Side-chain requirements of a minibinder against a Xanthomonadaceae VOC family protein

The target is a VOC family protein from Xanthomonadaceae. The site considered here spans two helices and their neighbouring loops, where small alanines and a tryptophan lie among acidic residues and arginines.

Target sequence: MPTNACRLRQVAAPDCAQKQQGRIRPSSEATRLTQQPTPLFDRIDTFILRVADCEAAVAWYAAALGLQASFTDPDERLAVLPLAHGTSLTLWQRKAGEPAPGRDASGPFPIFATPDAAASREELQRRGVRVGDLVESAGVRFFDFRDLDGNRLEACQILED

Starting minibinder, 63 residues: MLLELPQEGDAVALVYVLDGEVKLYIFSRDEGKQEEFPYTEESIEKAKEKARKFIEEYKKKNQ

The binder initially meets the site mainly through four strands. Its Leu2 and Leu5 lie against the target's Asp53, Glu55, Ala56 and Ala59, while Leu14, Tyr25 and Phe27 cover a patch including Ala56, Trp60, Ala63 and Arg127. Tyr16 and Leu18 meet the target loop at Leu148 and Asp149, the backbone of Arg29 and Gly32 hydrogen-bonds to Arg126, and Glu36 pairs with Arg130. Throughout, residues discussed with numbers below 50 are the binder's, and those above 50 are the target's.

All structures and binding effects described here come from computation rather than experiment. Each round mutates the baseline, meaning the best design so far, and is compared with it.

1. The Y16F+Q34N variant is predicted to bind far less tightly than the baseline. Tyr16 originally rests against the target's Leu148 and hydrogen-bonds to its backbone, while Gln34 only grazes Gly128 and Arg130. Phenylalanine lacks the hydroxyl, and asparagine shortens the reach of the amide. The variant has no reliable modelled placement, so neither change can be singled out.

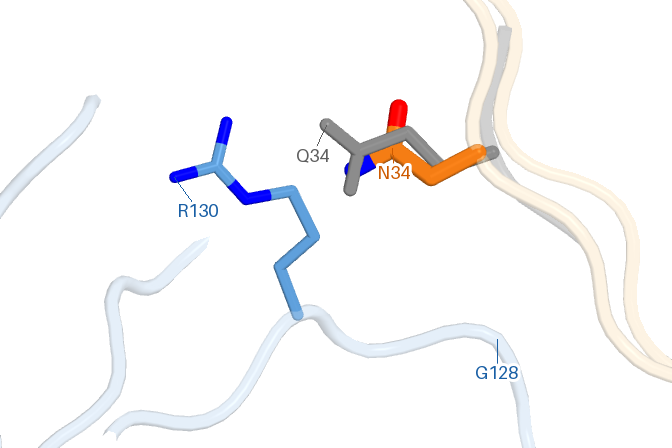
The Q34N mutation beside target Gly128 and Arg130, with the old side chain in gray, the new one in orange and target residues in blue. Each close-up shows one of several predicted models, with close polar atoms joined by dashes; only those that persist from model to model count as bonds in the text.

2. The L5T+F27L variant looks, in prediction, neither better nor worse than the baseline. Thr5 gives up the leucine's contact with Glu55 and Ala59, but Leu2 and Leu14, respectively, take up those residues. Leu27 meets Ala63 and Arg127 as the phenylalanine does, suggesting that an aliphatic group can also serve there. The baseline is kept.

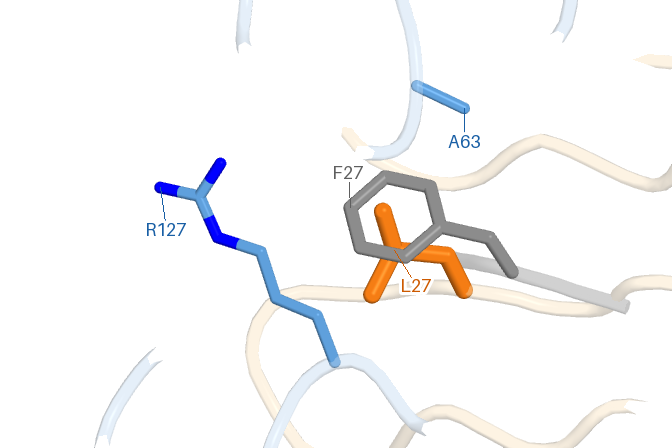
The F27L mutation with target Ala63 and Arg127.

3. For L18A+E36G, the model expects binding to fall sharply. Leu18 lies against the target's Asp149, whereas the short alanine only brushes Asp149 and Ala52. Glycine at position 36 removes the salt bridge to Arg130. Lost packing and lost charge pairing are both plausible causes, and the pair is discarded.

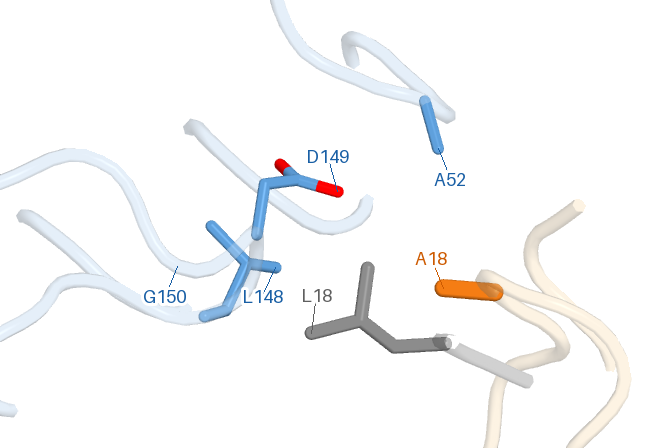
The L18A mutation with target Ala52, Leu148, Asp149 and Gly150.

4. Engineered into the baseline, Q7K+R29M is predicted to tighten binding. Gln7 makes only marginal contact with Ala59, and Lys7 has no persistent partner in this structure. Met29 keeps the backbone hydrogen bond to Arg126. Removing a positive charge near the target's arginines may help, but the contacts do not explain the gain. Both mutations are carried forward.

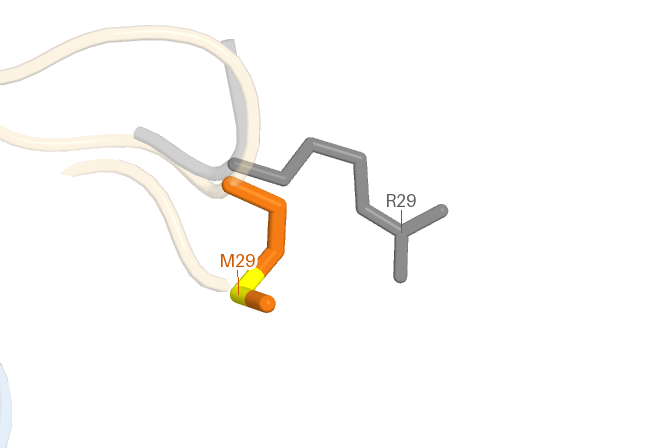
The R29M mutation, with no target residue near enough to be drawn.

5. Under L14I+Y25A, predicted binding is much worse. Ile14 keeps Trp60 but trades Ala56 for Ala59 and Leu148. Alanine strips away the Tyr25 ring, which covers Trp60, Ala63 and Gly128, along with its hydrogen bond to the Arg127 backbone. Phe27 picks up Trp60 and Ala64, apparently without making up the loss. The missing ring is a likely cause, although the branched isoleucine may contribute.

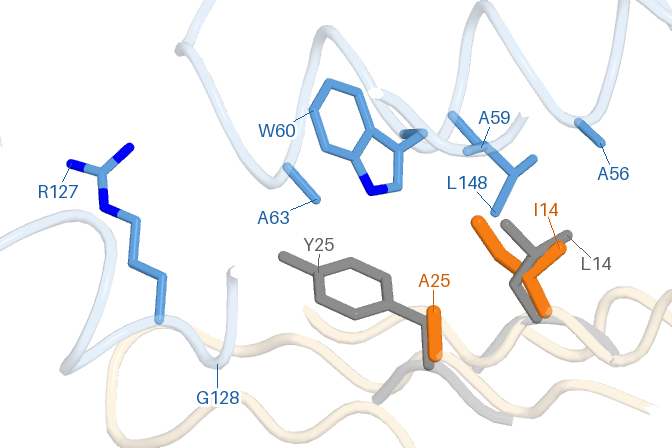
The L14I+Y25A mutations with target Ala56, Ala59, Trp60, Ala63, Arg127, Gly128 and Leu148.

6. Under P6L+F27Y, the interface is expected to become stronger. Neither residue at position 6 holds onto the target, and Tyr27 retains the contacts with Ala63 and Arg127. Nearby, Asp30 replaces Met29 in bonding through its backbone to Arg126, Glu31 settles against that arginine, and Gly32 adds a backbone hydrogen bond to Gly128. This closer fit may outweigh the loss of Leu5's contact with Ala59 and Tyr16's hydrogen bond. Both mutations enter the baseline, with no way to divide the credit.

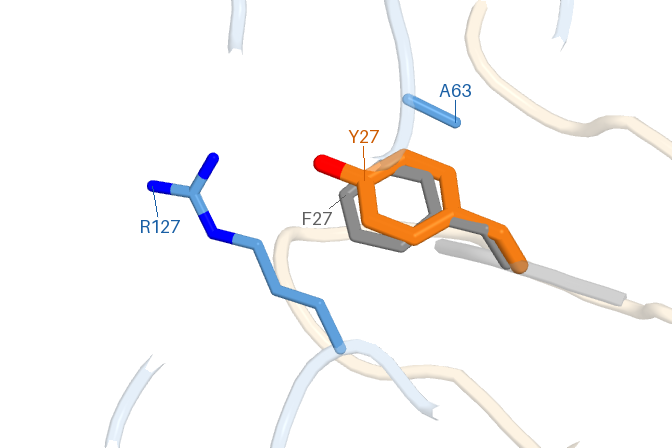
The F27Y mutation with target Ala63 and Arg127.

7. The V12I+Q34D variant is predicted to bind less tightly than the baseline. Ile12 extends the valine's contact with Ala59 to Ala63, and Asp34 forms a salt bridge with Arg130 in place of the backbone hydrogen bond made by Gln34. These apparent gains do not explain the decline, and they show that an added charge pair need not improve a design.

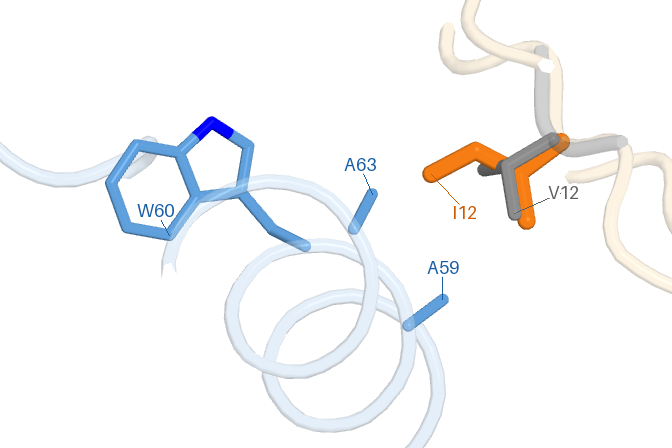
The V12I mutation with target Ala59, Trp60 and Ala63.

8. The Y27W+Q34E variant looks like a far worse binder in the model. Trp27 still meets Ala63 and Arg127, but Glu34 loses the backbone bond to Arg130 and makes only glancing contact. The binder's Asp30, Glu31 and Gly32 all release Arg126, and its Lys23 comes close to the like-charged Arg130. The bulkier ring or the new acid may be displacing this edge of the binder.

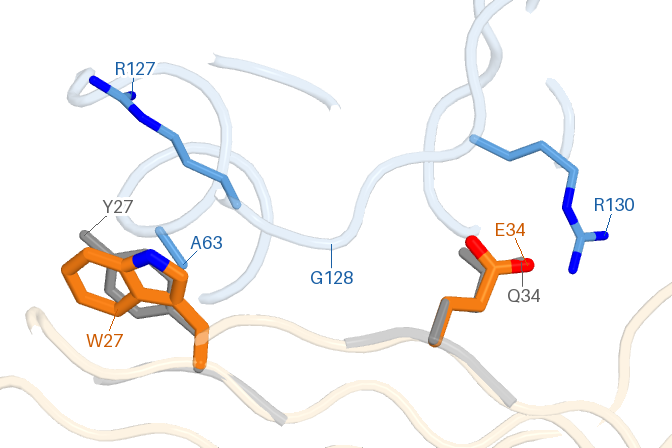
The Y27W+Q34E mutations with target Ala63, Arg127, Gly128 and Arg130.

9. For L5M+E31Q, the model expects binding to hold. Met5 keeps the leucine's contact with Glu55 and also reaches Ala56. Gln31 lies against Arg126 just as the glutamate does, which suggests that this contact does not depend on a negative charge. Neither mutation is adopted.

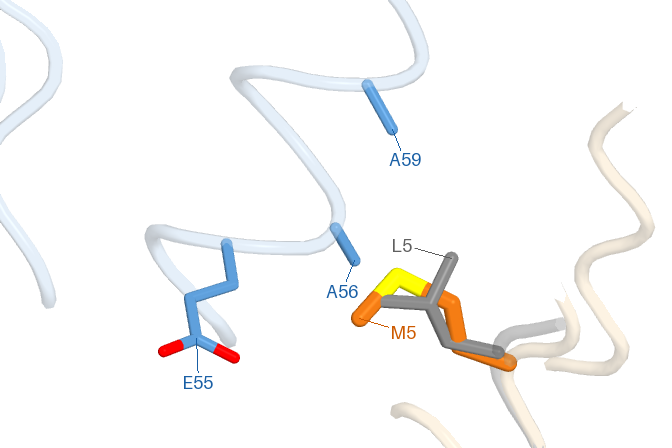
The L5M mutation with target Glu55, Ala56 and Ala59.

10. Introduced into the baseline, L2V+D30Q tightens predicted binding. The smaller Val2 preserves contact with Asp53 and Ala56, and Gln30 preserves the backbone hydrogen bond to Arg126. Leu5 now reaches Ala56 too. Valine may let the first strand sit more snugly on the target helix, though its effect is not separated from that of Gln30. Both mutations are carried forward.

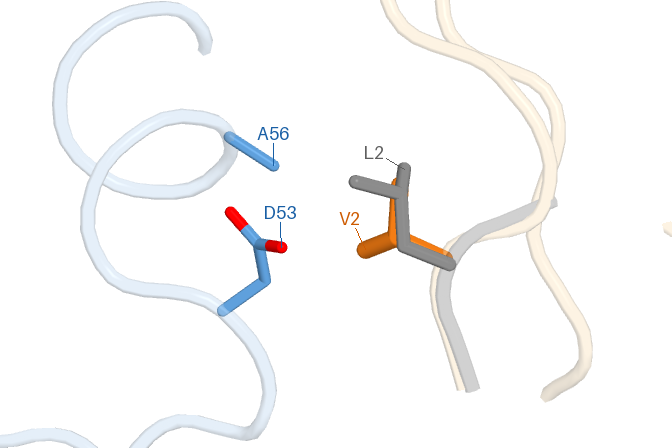
The L2V mutation with target Asp53 and Ala56.

11. Under Y16F+L18P, binding is computed to be much worse. Phe16 keeps Leu148 and adds Ala56, but Pro18 largely abandons the leucine's contact with Asp149 and Gly150. Leu5 loses Ala56, Val12 loses Ala59, and a salt bridge that Lys7 makes with Glu55 in the current baseline breaks. Proline has no backbone NH and suits strands poorly, so distortion is plausible, although Y16F also features in the decline of round 1.

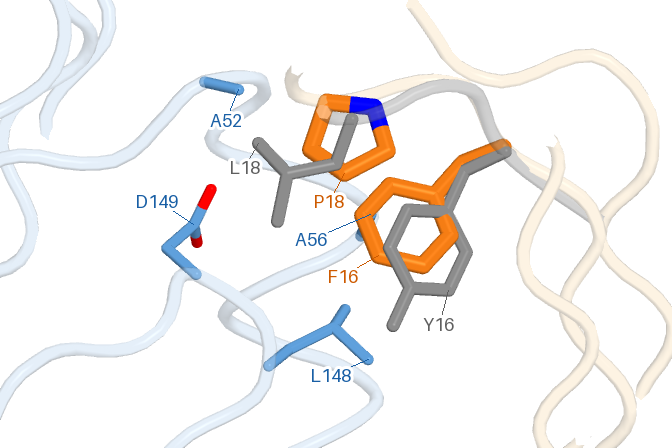
The Y16F+L18P mutations with target Ala52, Ala56, Leu148 and Asp149, the old binder laid onto the new pose.

12. Under D19E+Y25F, the modelled interface becomes neither stronger nor weaker. Glu19 drops the salt bridge that Asp19 makes with Arg103. Phe25 loses the hydrogen bond to the Arg127 backbone but still covers Trp60, Ala63 and Gly128. Set beside round 5, this suggests that the ring matters more than its hydroxyl. The baseline stands.

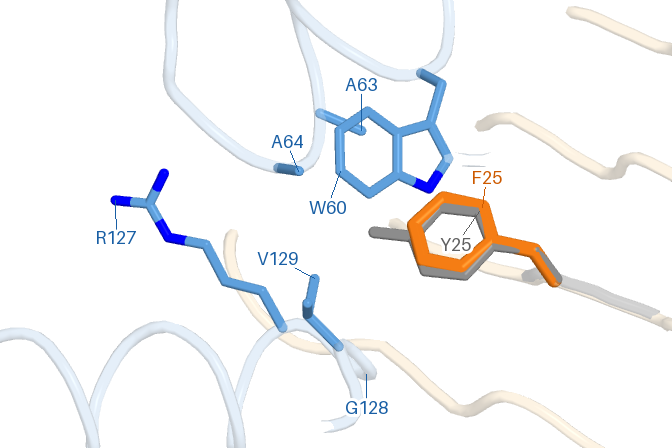
The Y25F mutation with target Trp60, Ala63, Ala64, Arg127, Gly128 and Val129.

13. The Y27K+E36T variant is expected to bind less tightly than the baseline, and it adopts a different pose. Lys27 leaves Ala63 and Arg127, pairing with Asp53 while approaching the like-charged Arg77. Thr36 loses the salt bridge to Arg130. A lysine is probably ill suited to lying beside Arg127, but the lost acid could also favor the rearrangement.

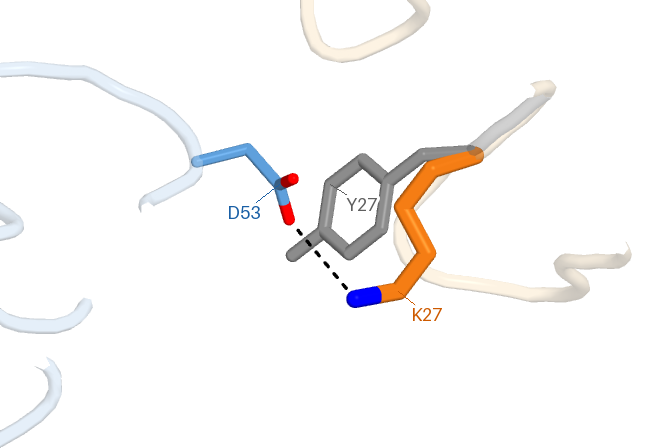
The Y27K mutation with target Asp53, the old binder laid onto the new pose.

14. The Y25R+E31F variant looks far worse than the baseline in prediction. Arginine puts a charge where Tyr25 covers Trp60 and Ala63, close to the target's Arg127, and phenylalanine replaces a polar neighbour of Arg126 with a bulky ring. No dependable complex emerges, so a mismatch at either position remains an inference.

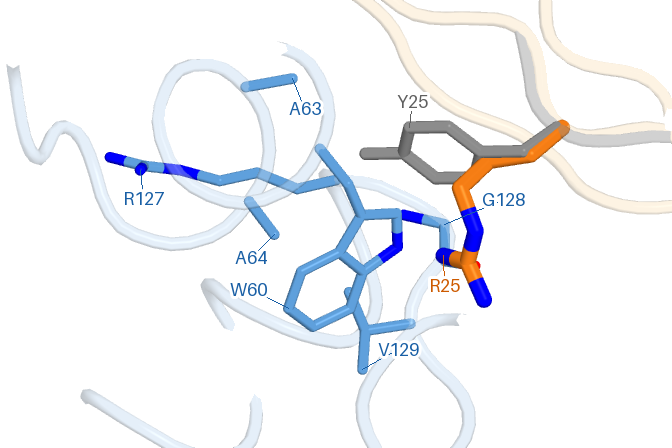
The Y25R mutation with target Trp60, Ala63, Ala64, Arg127, Gly128 and Val129, the variant laid onto the earlier design's pose.

15. For L18H+Y27H, the model expects a steep fall in binding. His18 keeps Asp149 but not Gly150, and His27 keeps Ala63 and Arg127. They also hydrogen-bond to the backbones of Asp149 and Ala63, respectively. However, Leu5, Lys7 and Val12 lose contacts along the target helix, as in round 11. The new polar bonds seem a poor exchange for the fit of leucine and tyrosine.

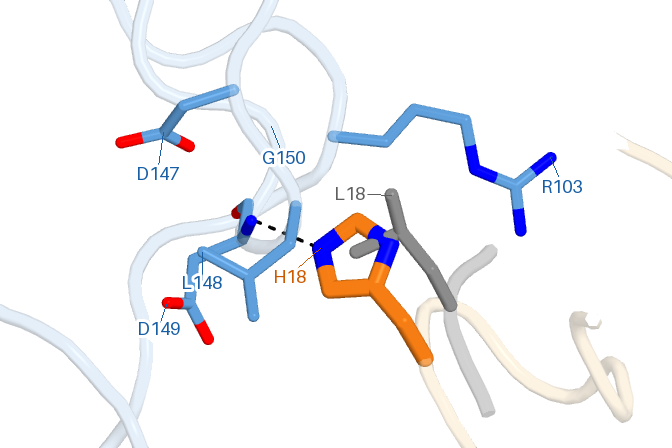
The L18H mutation with target Arg103, Asp147, Leu148, Asp149 and Gly150.

16. Built into the baseline, L14F+Y27F is predicted to loosen binding greatly. Phe14 adds Ala59 and Leu148 to the leucine's contacts with Ala56 and Trp60, while Phe27 keeps the tyrosine's partners. Yet Lys7 loses Glu55, Val12 loses Ala59, and Gly32 loses its bond to Gly128. Since earlier baselines accommodate Phe27, the likelier explanation is that Phe14 is too large and props the surfaces apart.

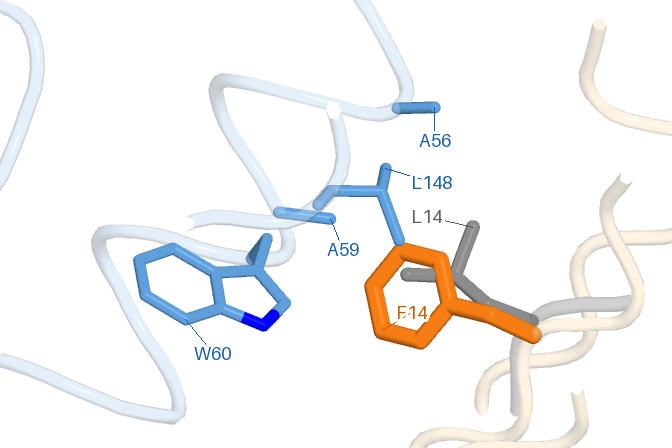
The L14F mutation with target Ala56, Ala59, Trp60 and Leu148.

17. Under V2S+G32F, predicted binding is far worse, and the binder finds no trustworthy position. Serine removes the nonpolar surface that Val2 presents to Asp53 and Ala56. Gly32 bonds backbone to backbone with Arg126 and Gly128, a close approach that a phenyl ring could obstruct. Either change might be responsible.

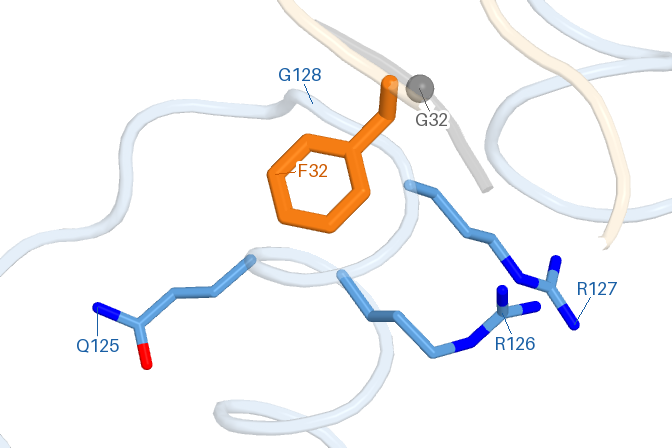
The G32F mutation with target Gln125, Arg126, Arg127 and Gly128.

18. Under K7L+L14E, the interface is expected to become much weaker, with no credible bound structure. Leu7 cannot form the lysine's salt bridge to Glu55. Glu14 brings a carboxylate to the position that covers Ala56 and Trp60, where shedding its water would probably be costly.

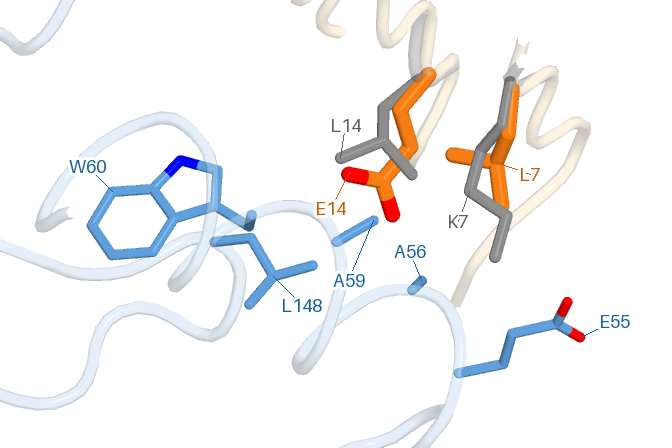
The K7L+L14E mutations with target Glu55, Ala56, Ala59, Trp60 and Leu148, the variant laid onto the earlier design's pose.

19. The L5E+K7R variant is predicted to bind far less tightly than the baseline, and its placement is uncertain. Arginine retains the charge with which Lys7 pairs with Glu55, whereas Glu5 introduces an acid where leucine touches Glu55 and Ala56. Repulsion is a reasonable inference, given that uncharged threonine and methionine are tolerated at position 5, though the arginine is not tested alone.

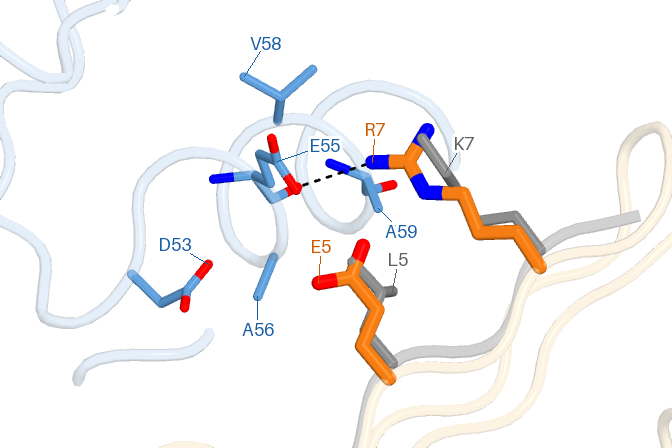
The L5E+K7R mutations with target Asp53, Glu55, Ala56, Val58 and Ala59.

The best design overall is the baseline established in round 10, carrying L2V+P6L+Q7K+F27Y+R29M+D30Q. It is predicted to bind far better than the starting design, and its interface is modelled with confidence.

Final sequence: MVLELLKEGDAVALVYVLDGEVKLYIYSMQEGKQEEFPYTEESIEKAKEKARKFIEEYKKKNQ

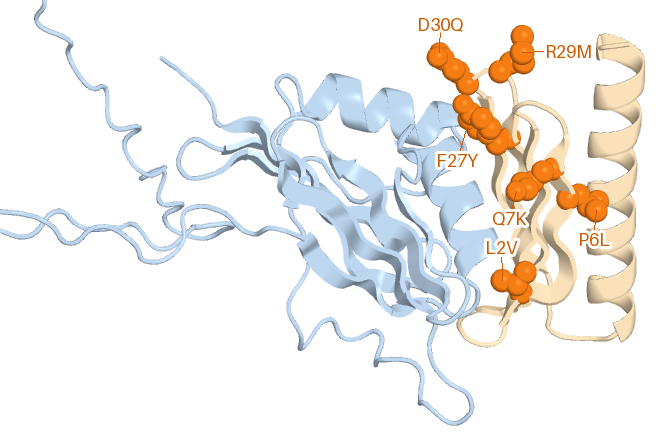
The whole final complex, with the target in pale blue, the binder in pale orange and side chains that differ from the start as orange spheres.

Because every round changes a pair of residues, preferences at single positions remain inferences. At the centre, the predictions favor nonpolar side chains of the proper size: leucine at binder position 14 over the target's Ala56 and Trp60, tyrosine or phenylalanine at 25 over Trp60 and Ala63, and tyrosine at 27 against Ala63 and Arg127, where phenylalanine and leucine serve in earlier backgrounds. Tyr16 and Leu18 are best retained against the loop from Leu148 to Gly150. Along the helix bearing Glu55, the favored arrangement is valine at 2 and 12, an uncharged residue at 5, and lysine at 7.

On the arginine-rich edge, the predictions favor a close backbone approach through positions 30 and 32, with glycine at 32, and keeping Gln34 and Glu36 beside Arg130. The Tyr25 hydroxyl, the Asp19 salt bridge and the charge at 31 appear dispensable. Changes to avoid are charges at 5, 14, 25 or 27, extra bulk at 14, 27 or 32, loss of the ring at 25, and replacement of Leu18. An added contact is of little predicted value to this target when it comes at the expense of the surrounding fit.